# A helical minibinder on a HEPN domain-containing protein

We start with a helical minibinder of 93 residues, which lays its first and fourth helices against a largely helical surface of its target, a HEPN domain-containing protein from Bacteria candidate phyla. Every structure and binding effect here is predicted by computation rather than measured in a laboratory.

The target sequence: MKMVAVSQRGRKRDFFDLYWCAKNIEPLEETIKRLKVQYPTVAHDYHHILKSLVYFVDSESDPEPEIFFKASWPEVKSFFEKEVLACVGKLIIRDN

The starting design: HLSLKELIKKLEEIKRYIEENPLSKNILNVAREVLREIEKLGNIDFKEPLKEFEEAYEEAKKKGDKEKAKDLLFEMMFYLAEALQKARRKAAQ

The two are predicted to dock like this:
């Protein structure tokens, strides 16, 4: 699971892979909701998941990965920042 | 005496500042107002929870360091969201 890899090790490749999945397979919000339900021991709450998705410190020293699609690291970071803010509103603040 | 709906709207305002202008002078004022209302909602005293954040954020603003300011605002947003959840649970008791 690509989101589990991001939350546990945060490699630059993991962010690129999850970015592609979010754009082409399933919206990020749906992936987060599914992870919370299916893997409760790994994903204890939405706060932990969402914080990991914008925690880029460990990945900044990684080299650019070899990828089959067009994306820059700044573009990938900007995507997660925007999506995480939207998910905070939907999954944490308005969760009722 | 803000309603929960109005409080959520102020959190959405902070989200927009993060996206559009992370160096805005108004962000801290909105954040303090939100936190005060959260404290009232849950009858909780967080004991100056934003002090170190505000110091770091003002330093980033002085340098014009948008990326550092944005990182700090994300941490603040997560803190406020957690605080709101805690206050809502306490108010429901």
């Amino acid at each position: 699971m690509k989101m589990v890899a991001v939350s546990q090790r945060g490699r630059k490749r993991d962010f690129f892979d999850l970015y592609w999945c979010a754009k082409n397979i399933e919206p990020l919000e749906e992936t987060i909701k599914r992870l919370k339900v299916q893997y409760p021991t790994v994903a204890h709450d939405y706060h932990h998941i969402l914080k990991s998705l914008v925690y880029f410190v460990d990945s900044e020293s990684d080299p650019e990965p070899e990828i089959f699609f067009k994306a820059s690291w700044p573009e990938v970071k900007s995507f997660f920042e925007k999506e995480v803010l939207a998910c905070v509103g939907k999954l944490i603040i308005r969760d009722n | 005496h803000l309603s929960l709906k109005e409080l959520i709207k102020k959190l959405e305002e902070i989200k927009r500042y993060i996206e559009e202008n992370p160096l805005s002078k108004n962000i801290l004022n909105v954040a303090r107002e939100v936190l005060r209302e959260i404290e009232k909602l849950g009858n909780i005293d967080f004991k100056e929870p934003l002090k170190e954040f505000e110091e770091a954020y003002e330093e980033a603003k002085k340098k014009g360091d948008k990326e550092k300011a944005k990182d700090l605002l994300f941490e603040m947003m997560f803190y406020l969201a957690e605080a709101l959840q805690k206050a809502r649970r306490k108010a429901a008791q």

On the binder's first helix, I8 and L11 rest against target I93, E12 forms a salt bridge with target R94, and K15, I18 and E19 gather around target L85. On the fourth, K70 pairs with target E81, while F74, M77 and F78 cover a hydrophobic stretch that includes target L50, V54, V84, L85 and V88. Further along, binder E82 and Q85 meet target H47, and binder R88 hydrogen-bonds to the backbone of target I93.

Each variant is built on the best design so far, the current lead, and compared with it.

## The first helix and its partners on the fourth

In the variant with E to A at position 19 and P to A at position 22, predicted recognition of the target is improved over the starting design. Binder E19, on the first helix, lies against target L85, whereas alanine only grazes it. Position 22, in the following loop, makes no lasting contact either way. Removing a charge beside a leucine may help, but we cannot separate the two mutations. Both go forward in the current lead.

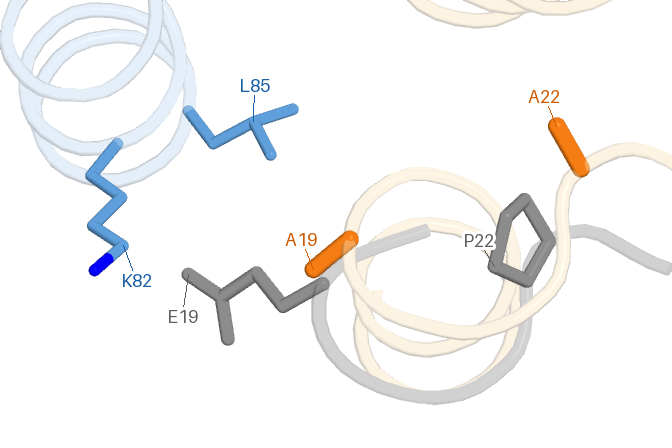
E to A at position 19 and P to A at position 22 near target K82 and L85, with old side chains gray, new ones orange and target residues blue. Dashes in these pictures mark polar contacts in a single prediction; only those that persist from model to model count as bonds in the text.

What we model next is E to M at position 12 with E to A at position 82, and it appears to impair binding severely. In the lead, E12 on the first helix pairs with target R94, and E82 on the fourth leans on target H47. The variant has no reliable placement on the target. Either polar side chain could matter, and we keep both glutamates.

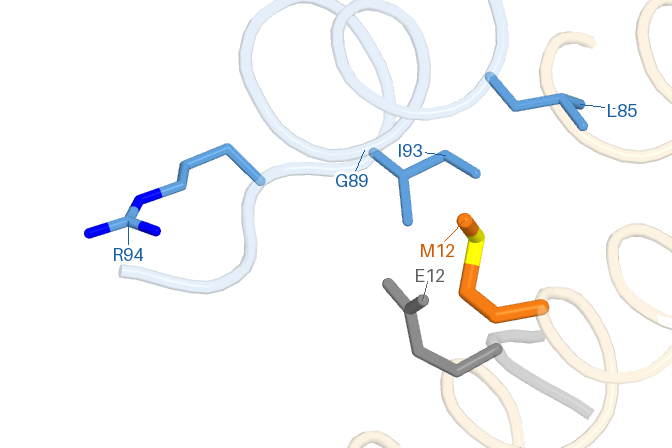
E to M at position 12, with target L85, G89, I93 and R94.

As far as predicted binding goes, L to Y at position 11 with Q to K at position 85 is roughly neutral. On the first helix, tyrosine keeps leucine's contact with target I93 and adds V88. On the fourth, lysine keeps glutamine's contact with target I92 and adds I93. However, the salt bridge from binder E12 disappears, as does some packing by binder I8 and I18. Gains and losses may cancel, and the lead stays.

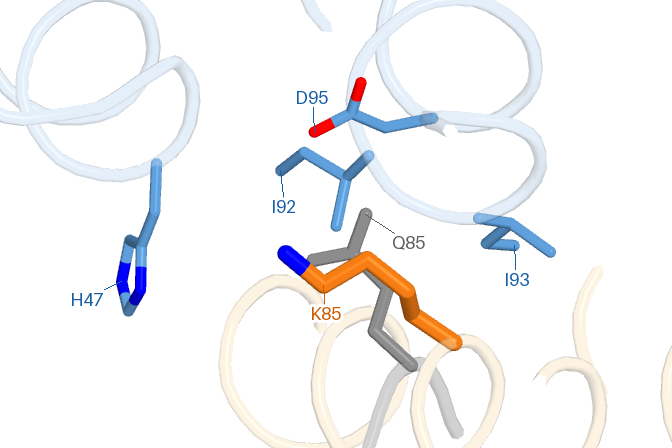
Q to K at position 85, with target H47, I92, I93 and D95.

## Position 85 and sites outside the interface

The variant with I to E at position 44 is predicted to bind much like the current lead. Neither side chain at this binder loop position settles against the target. Binder M77 picks up target L85, to no evident benefit, and the mutation is left behind.

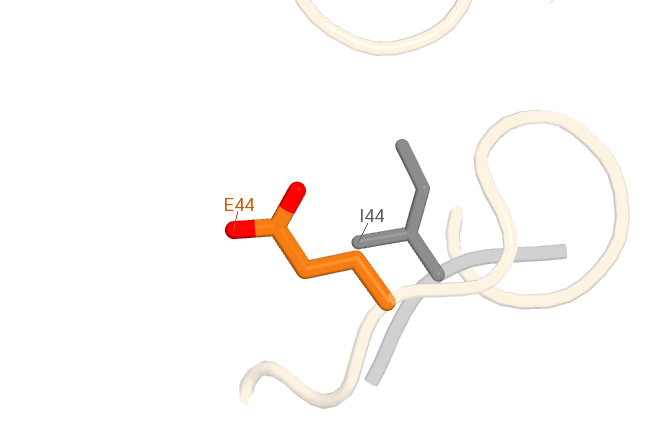
I to E at position 44, with no target residue close enough to draw.

With Q to M at position 85, computed recognition of the target is poorer than in the current lead. Glutamine on the binder's fourth helix rests against target I92. Methionine might seem a natural partner for isoleucine, but the complex has no dependable arrangement from which to read an explanation. Glutamine stays.

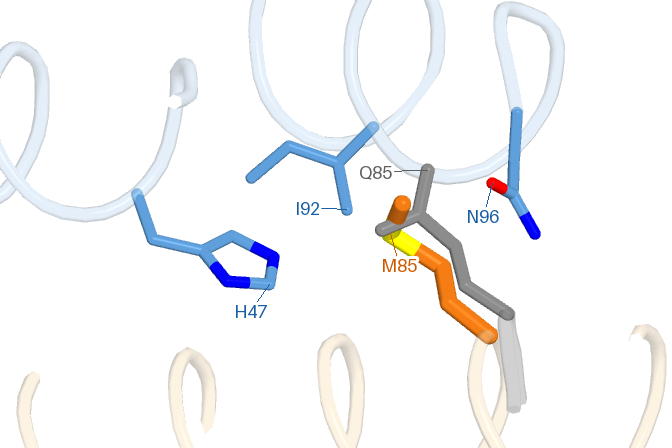
Q to M at position 85, with target H47, I92 and N96.

Now we model K to L at position 61, and it appears to enhance binding. This site on the binder's third helix has no steady contact with the target, before or after. Binder M77 gains target L85, but that also happens with the neutral mutation at position 44, so the contacts do not explain the improvement. L61 joins the current lead.

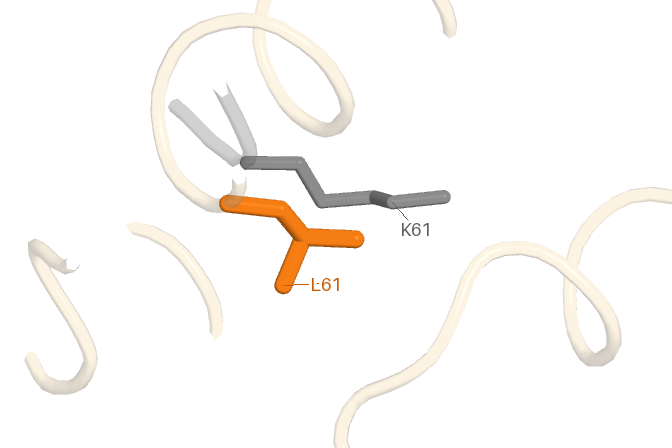
K to L at position 61, with no target residue near enough to show.

## Around target V88, I92 and I93

For predicted binding, M to F at position 77 with A to E at position 81 is strongly detrimental. Both sit on the binder's fourth helix. Phenylalanine meets target L85 and V88, as methionine does, and glutamate presses on target V88, which alanine only brushes. The binder shifts, and its I8, L11 and E12 lose their hold on target I93 and R94. A bulkier ring or a charge among hydrophobic residues could be responsible, and neither is kept.

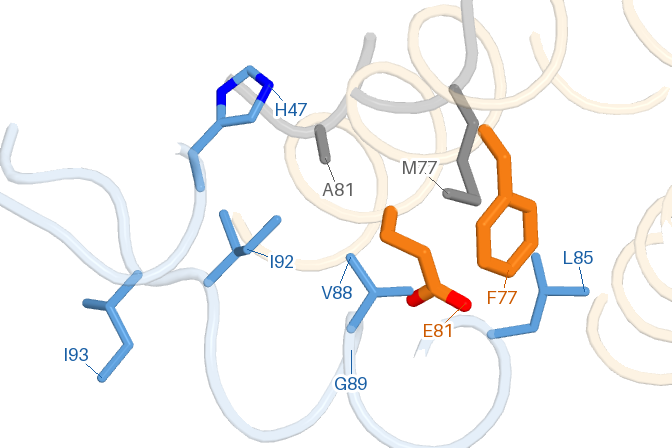
M to F at position 77 and A to E at position 81, with target H47, L85, V88, G89, I92 and I93.

The variant with K to R at position 15 and R to I at position 88 is predicted to be a far weaker binder than the current lead. In the lead, K15 on the first helix lies against target L85 and hydrogen-bonds to its backbone, while R88 on the fourth bonds to the backbone of target I93. Isoleucine's side chain cannot make such a bond, but with both sites changed and no trustworthy placement, the cause remains open. We drop the pair.

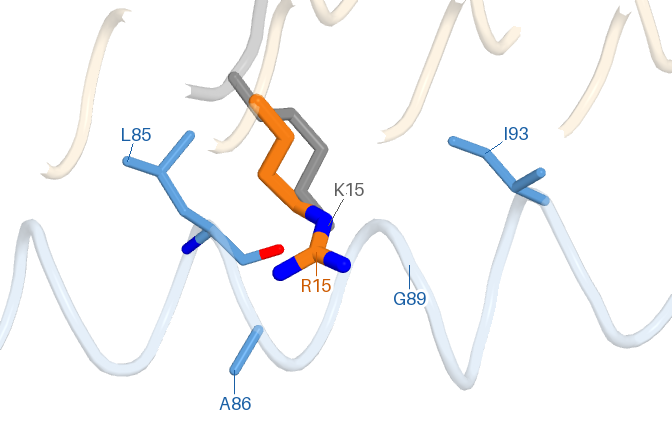
K to R at position 15, with target L85, A86, G89 and I93.

In the variant with A to R at position 19 and E to D at position 75, predicted recognition is far poorer than in the lead. Arginine on the first helix only skims target L85, like alanine. Aspartate on the fourth forms a salt bridge with target K51, where glutamate has no stable partner. Binder E82 gains a hydrogen bond to target H47 but also approaches target D45. That repulsion may contribute, though the contacts hardly account for so large a loss. The lead is unchanged.

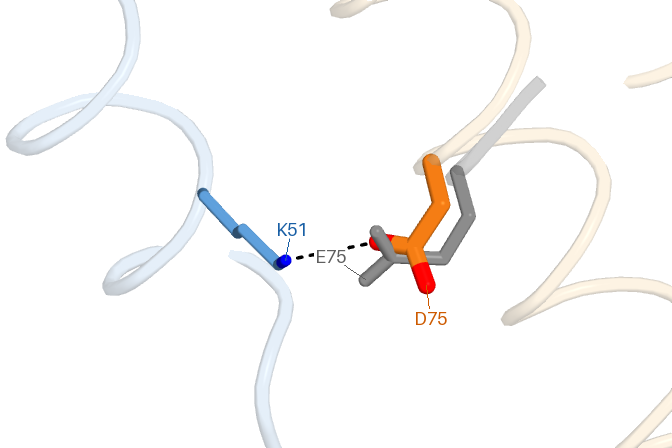
E to D at position 75, with target K51.

Modeled on its own, A to H at position 81 appears to leave binding about the same. From the fourth helix, histidine packs against target V88, I92 and I93, which alanine scarcely reaches, and binder E75 and E82 gain polar contacts. Yet binder I8 and L11 let go of target I93, and the E12 salt bridge breaks. Bulk here seems to trade away first-helix contacts, and alanine remains.

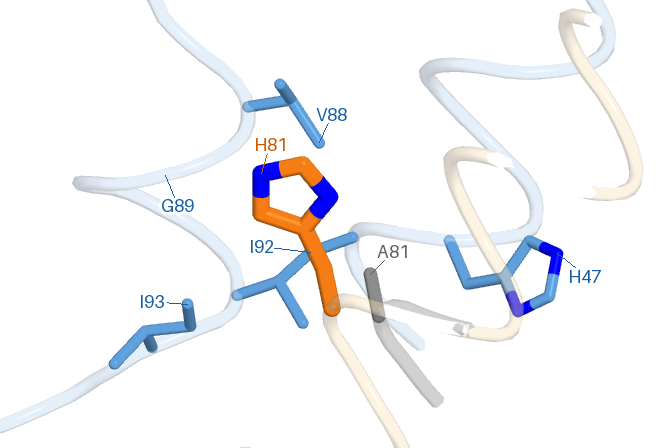
A to H at position 81, with target H47, V88, G89, I92 and I93.

As far as computed binding goes, Q to L at position 85 is highly detrimental. Glutamine's fourth-helix contact with target I92 is lost, and leucine finds no lasting replacement. Its branched side chain may lack the reach or flexibility this site needs. We keep glutamine.

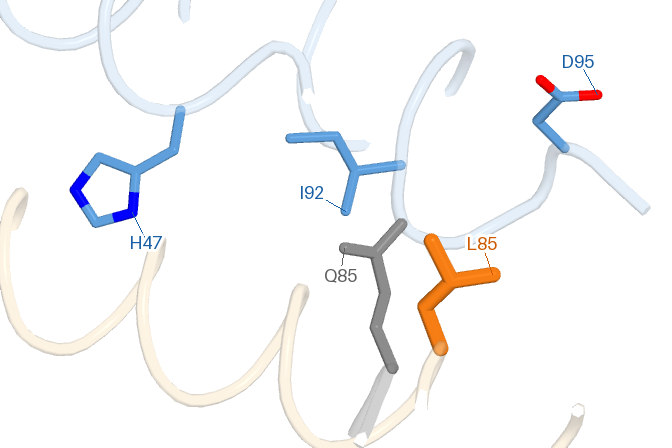
Q to L at position 85, with target H47, I92 and D95.

The variant with K to L at position 15 is a stronger predicted binder than the current lead. Lysine on the first helix contacts target L85 but also holds its positive charge near target R94. Leucine gives up the backbone hydrogen bond and packs against target I93, while binder M77 slips off target L85. Relieving repulsion and adding hydrophobic contact plausibly outweigh those losses. This becomes the current lead.

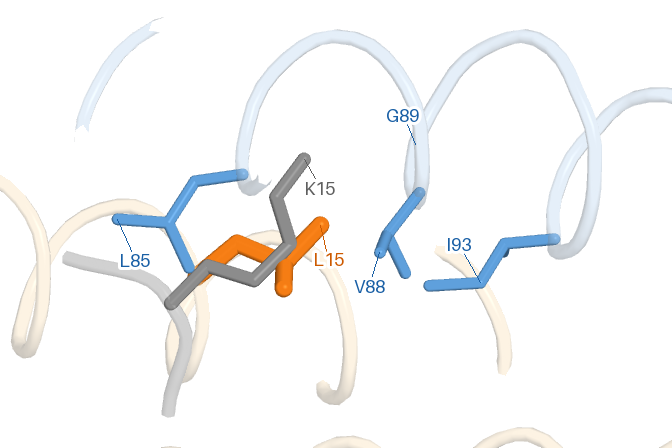
K to L at position 15, with target L85, V88, G89 and I93.

## The periphery and the patch by target H47

With K to S at position 63, predicted recognition is about equal to that of the current lead. Neither residue engages the target from this spot on the binder's third helix, which fits the lack of effect. The mutation is not retained.

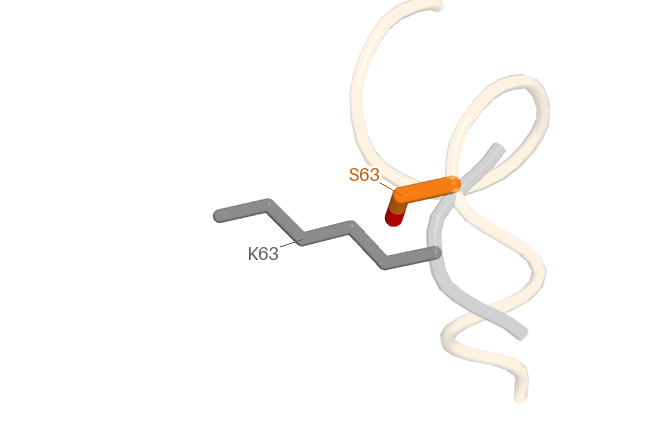
K to S at position 63, with no target residue close enough to draw.

Here we model L to E at position 4 with Q to M at position 85, and the pair appears to enhance binding. Position 4, on the first helix, makes no steady target contact either way. On the fourth, methionine gives up glutamine's hydrogen bond to the backbone of target I92 but spreads across target D45, H47 and I92. Binder A81 now meets target I92, and binder F78 trades target V88 for packing and a backbone hydrogen bond with H47.

The same methionine fares worse alone in an earlier lead, so the gain may depend on E4, on the intervening L15 and L61, or on some combination. Both mutations enter the current lead.

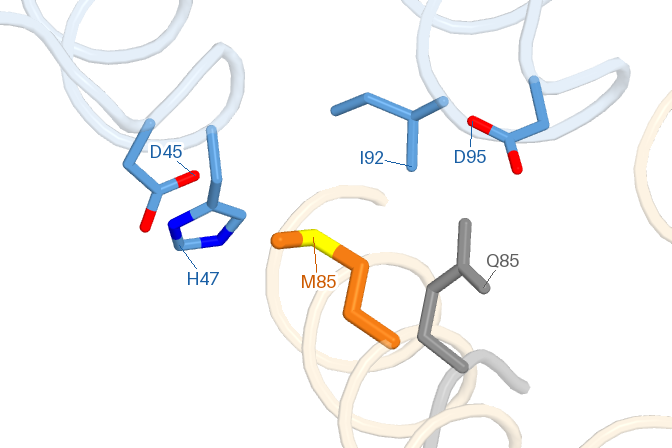
Q to M at position 85, with target D45, H47, I92 and D95.

## Positions 8 and 15, and the second helix

For predicted binding, L to V at position 15 is detrimental. Leucine on the first helix now spans target V88 and I93, while valine meets L85 instead. The shorter side chain probably cannot reach across the same patch, so leucine stays.

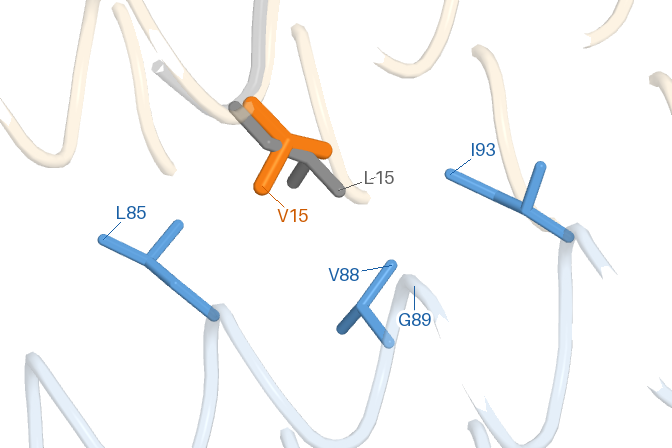
L to V at position 15, with target L85, V88, G89 and I93.

The variant with I to D at position 8 and E to T at position 82 is predicted to bind far more weakly than the current lead. On the first helix, isoleucine lies against target I93 and R94, while aspartate keeps only I93, putting a charge on a hydrophobic surface. On the fourth, threonine hydrogen-bonds to target H47 where glutamate packs against it. The aspartate is a plausible cause, though not isolated, and both are discarded.

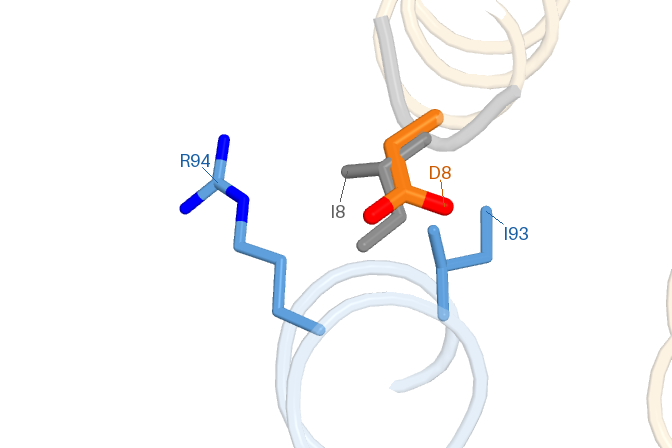
I to D at position 8, with target I93 and R94.

In the variant with I to A at position 8 and L to F at position 15, predicted recognition is much poorer than in the lead. Both are on the first helix. Alanine loses target R94 and hardly reaches I93. Phenylalanine adds target L85 to leucine's partners, V88 and I93, while binder A81 loses target I92. Lost packing at position 8 or crowding by the ring could explain this, and the lead stands.

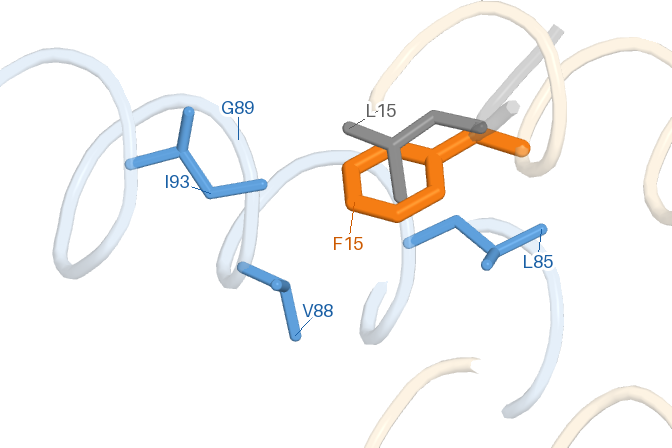
L to F at position 15, with target L85, V88, G89 and I93.

When we model L to F at position 28, binding appears essentially unaffected. This site on the binder's second helix has no lasting target contact with either residue. Binder F78 loses its packing against target H47 without evident cost, and we keep leucine.

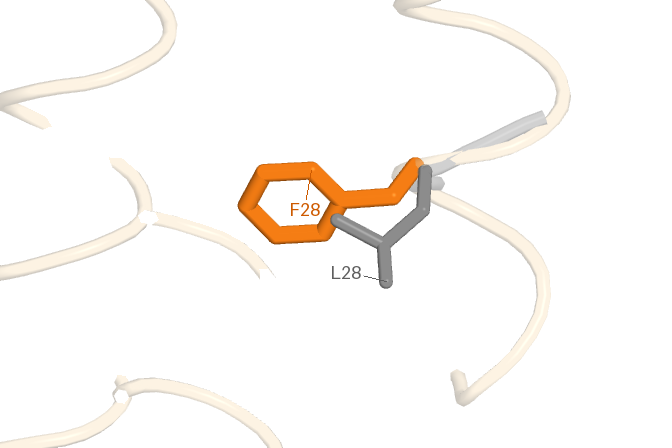
L to F at position 28, with no target residue near enough to show.

## What this surface asks of a binder

The best design overall carries E4, L15, A19, A22, L61 and M85. It is predicted to bind far better than the starting design, with a confidently modeled interface.

Its sequence: HLSEKELIKKLEEILRYIAENALSKNILNVAREVLREIEKLGNIDFKEPLKEFEEAYEEALKKGDKEKAKDLLFEMMFYLAEALMKARRKAAQ

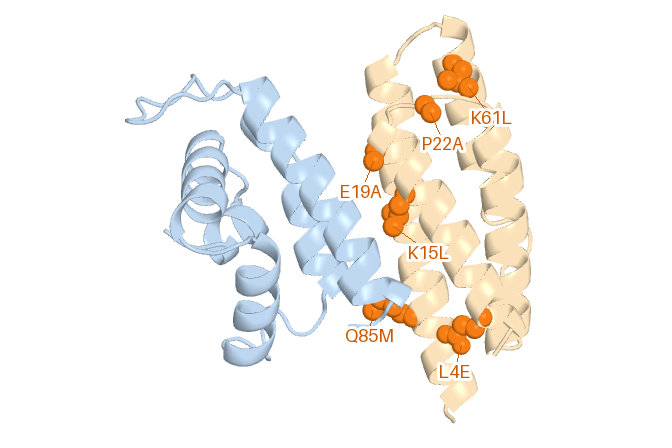
The whole final complex, with the target pale blue, the binder pale orange and side chains that differ from the start as orange spheres.

The predictions favor hydrophobic coverage of target L85, V88, I92 and I93. On the binder's first helix, that means I8, L11 and I18, with leucine rather than lysine or valine at position 15. On the fourth, F74 and F78 extend the coverage to target V54 and its neighbors, though neither is varied here. M77 and a small A81 fit alongside them, and extra bulk at position 81 brings no predicted gain. Position 85 suits a long, flexible side chain, with methionine favored only in the later setting.

Around this core, the favored design keeps salt bridges from binder E12 to target R94 and from binder K70 to target E81. It also keeps binder E82 against target H47, and binder R88 bonded to the backbone of target I92 and I93.

The predictions argue against leucine at position 85 and, less certainly, against positive charge near target R94. From paired mutations, they also caution against shrinking I8, placing acids against the hydrophobic patch, or replacing E12, E82 or R88. New contacts alone do not ensure better predicted binding, especially when the first helix gives up its own in exchange.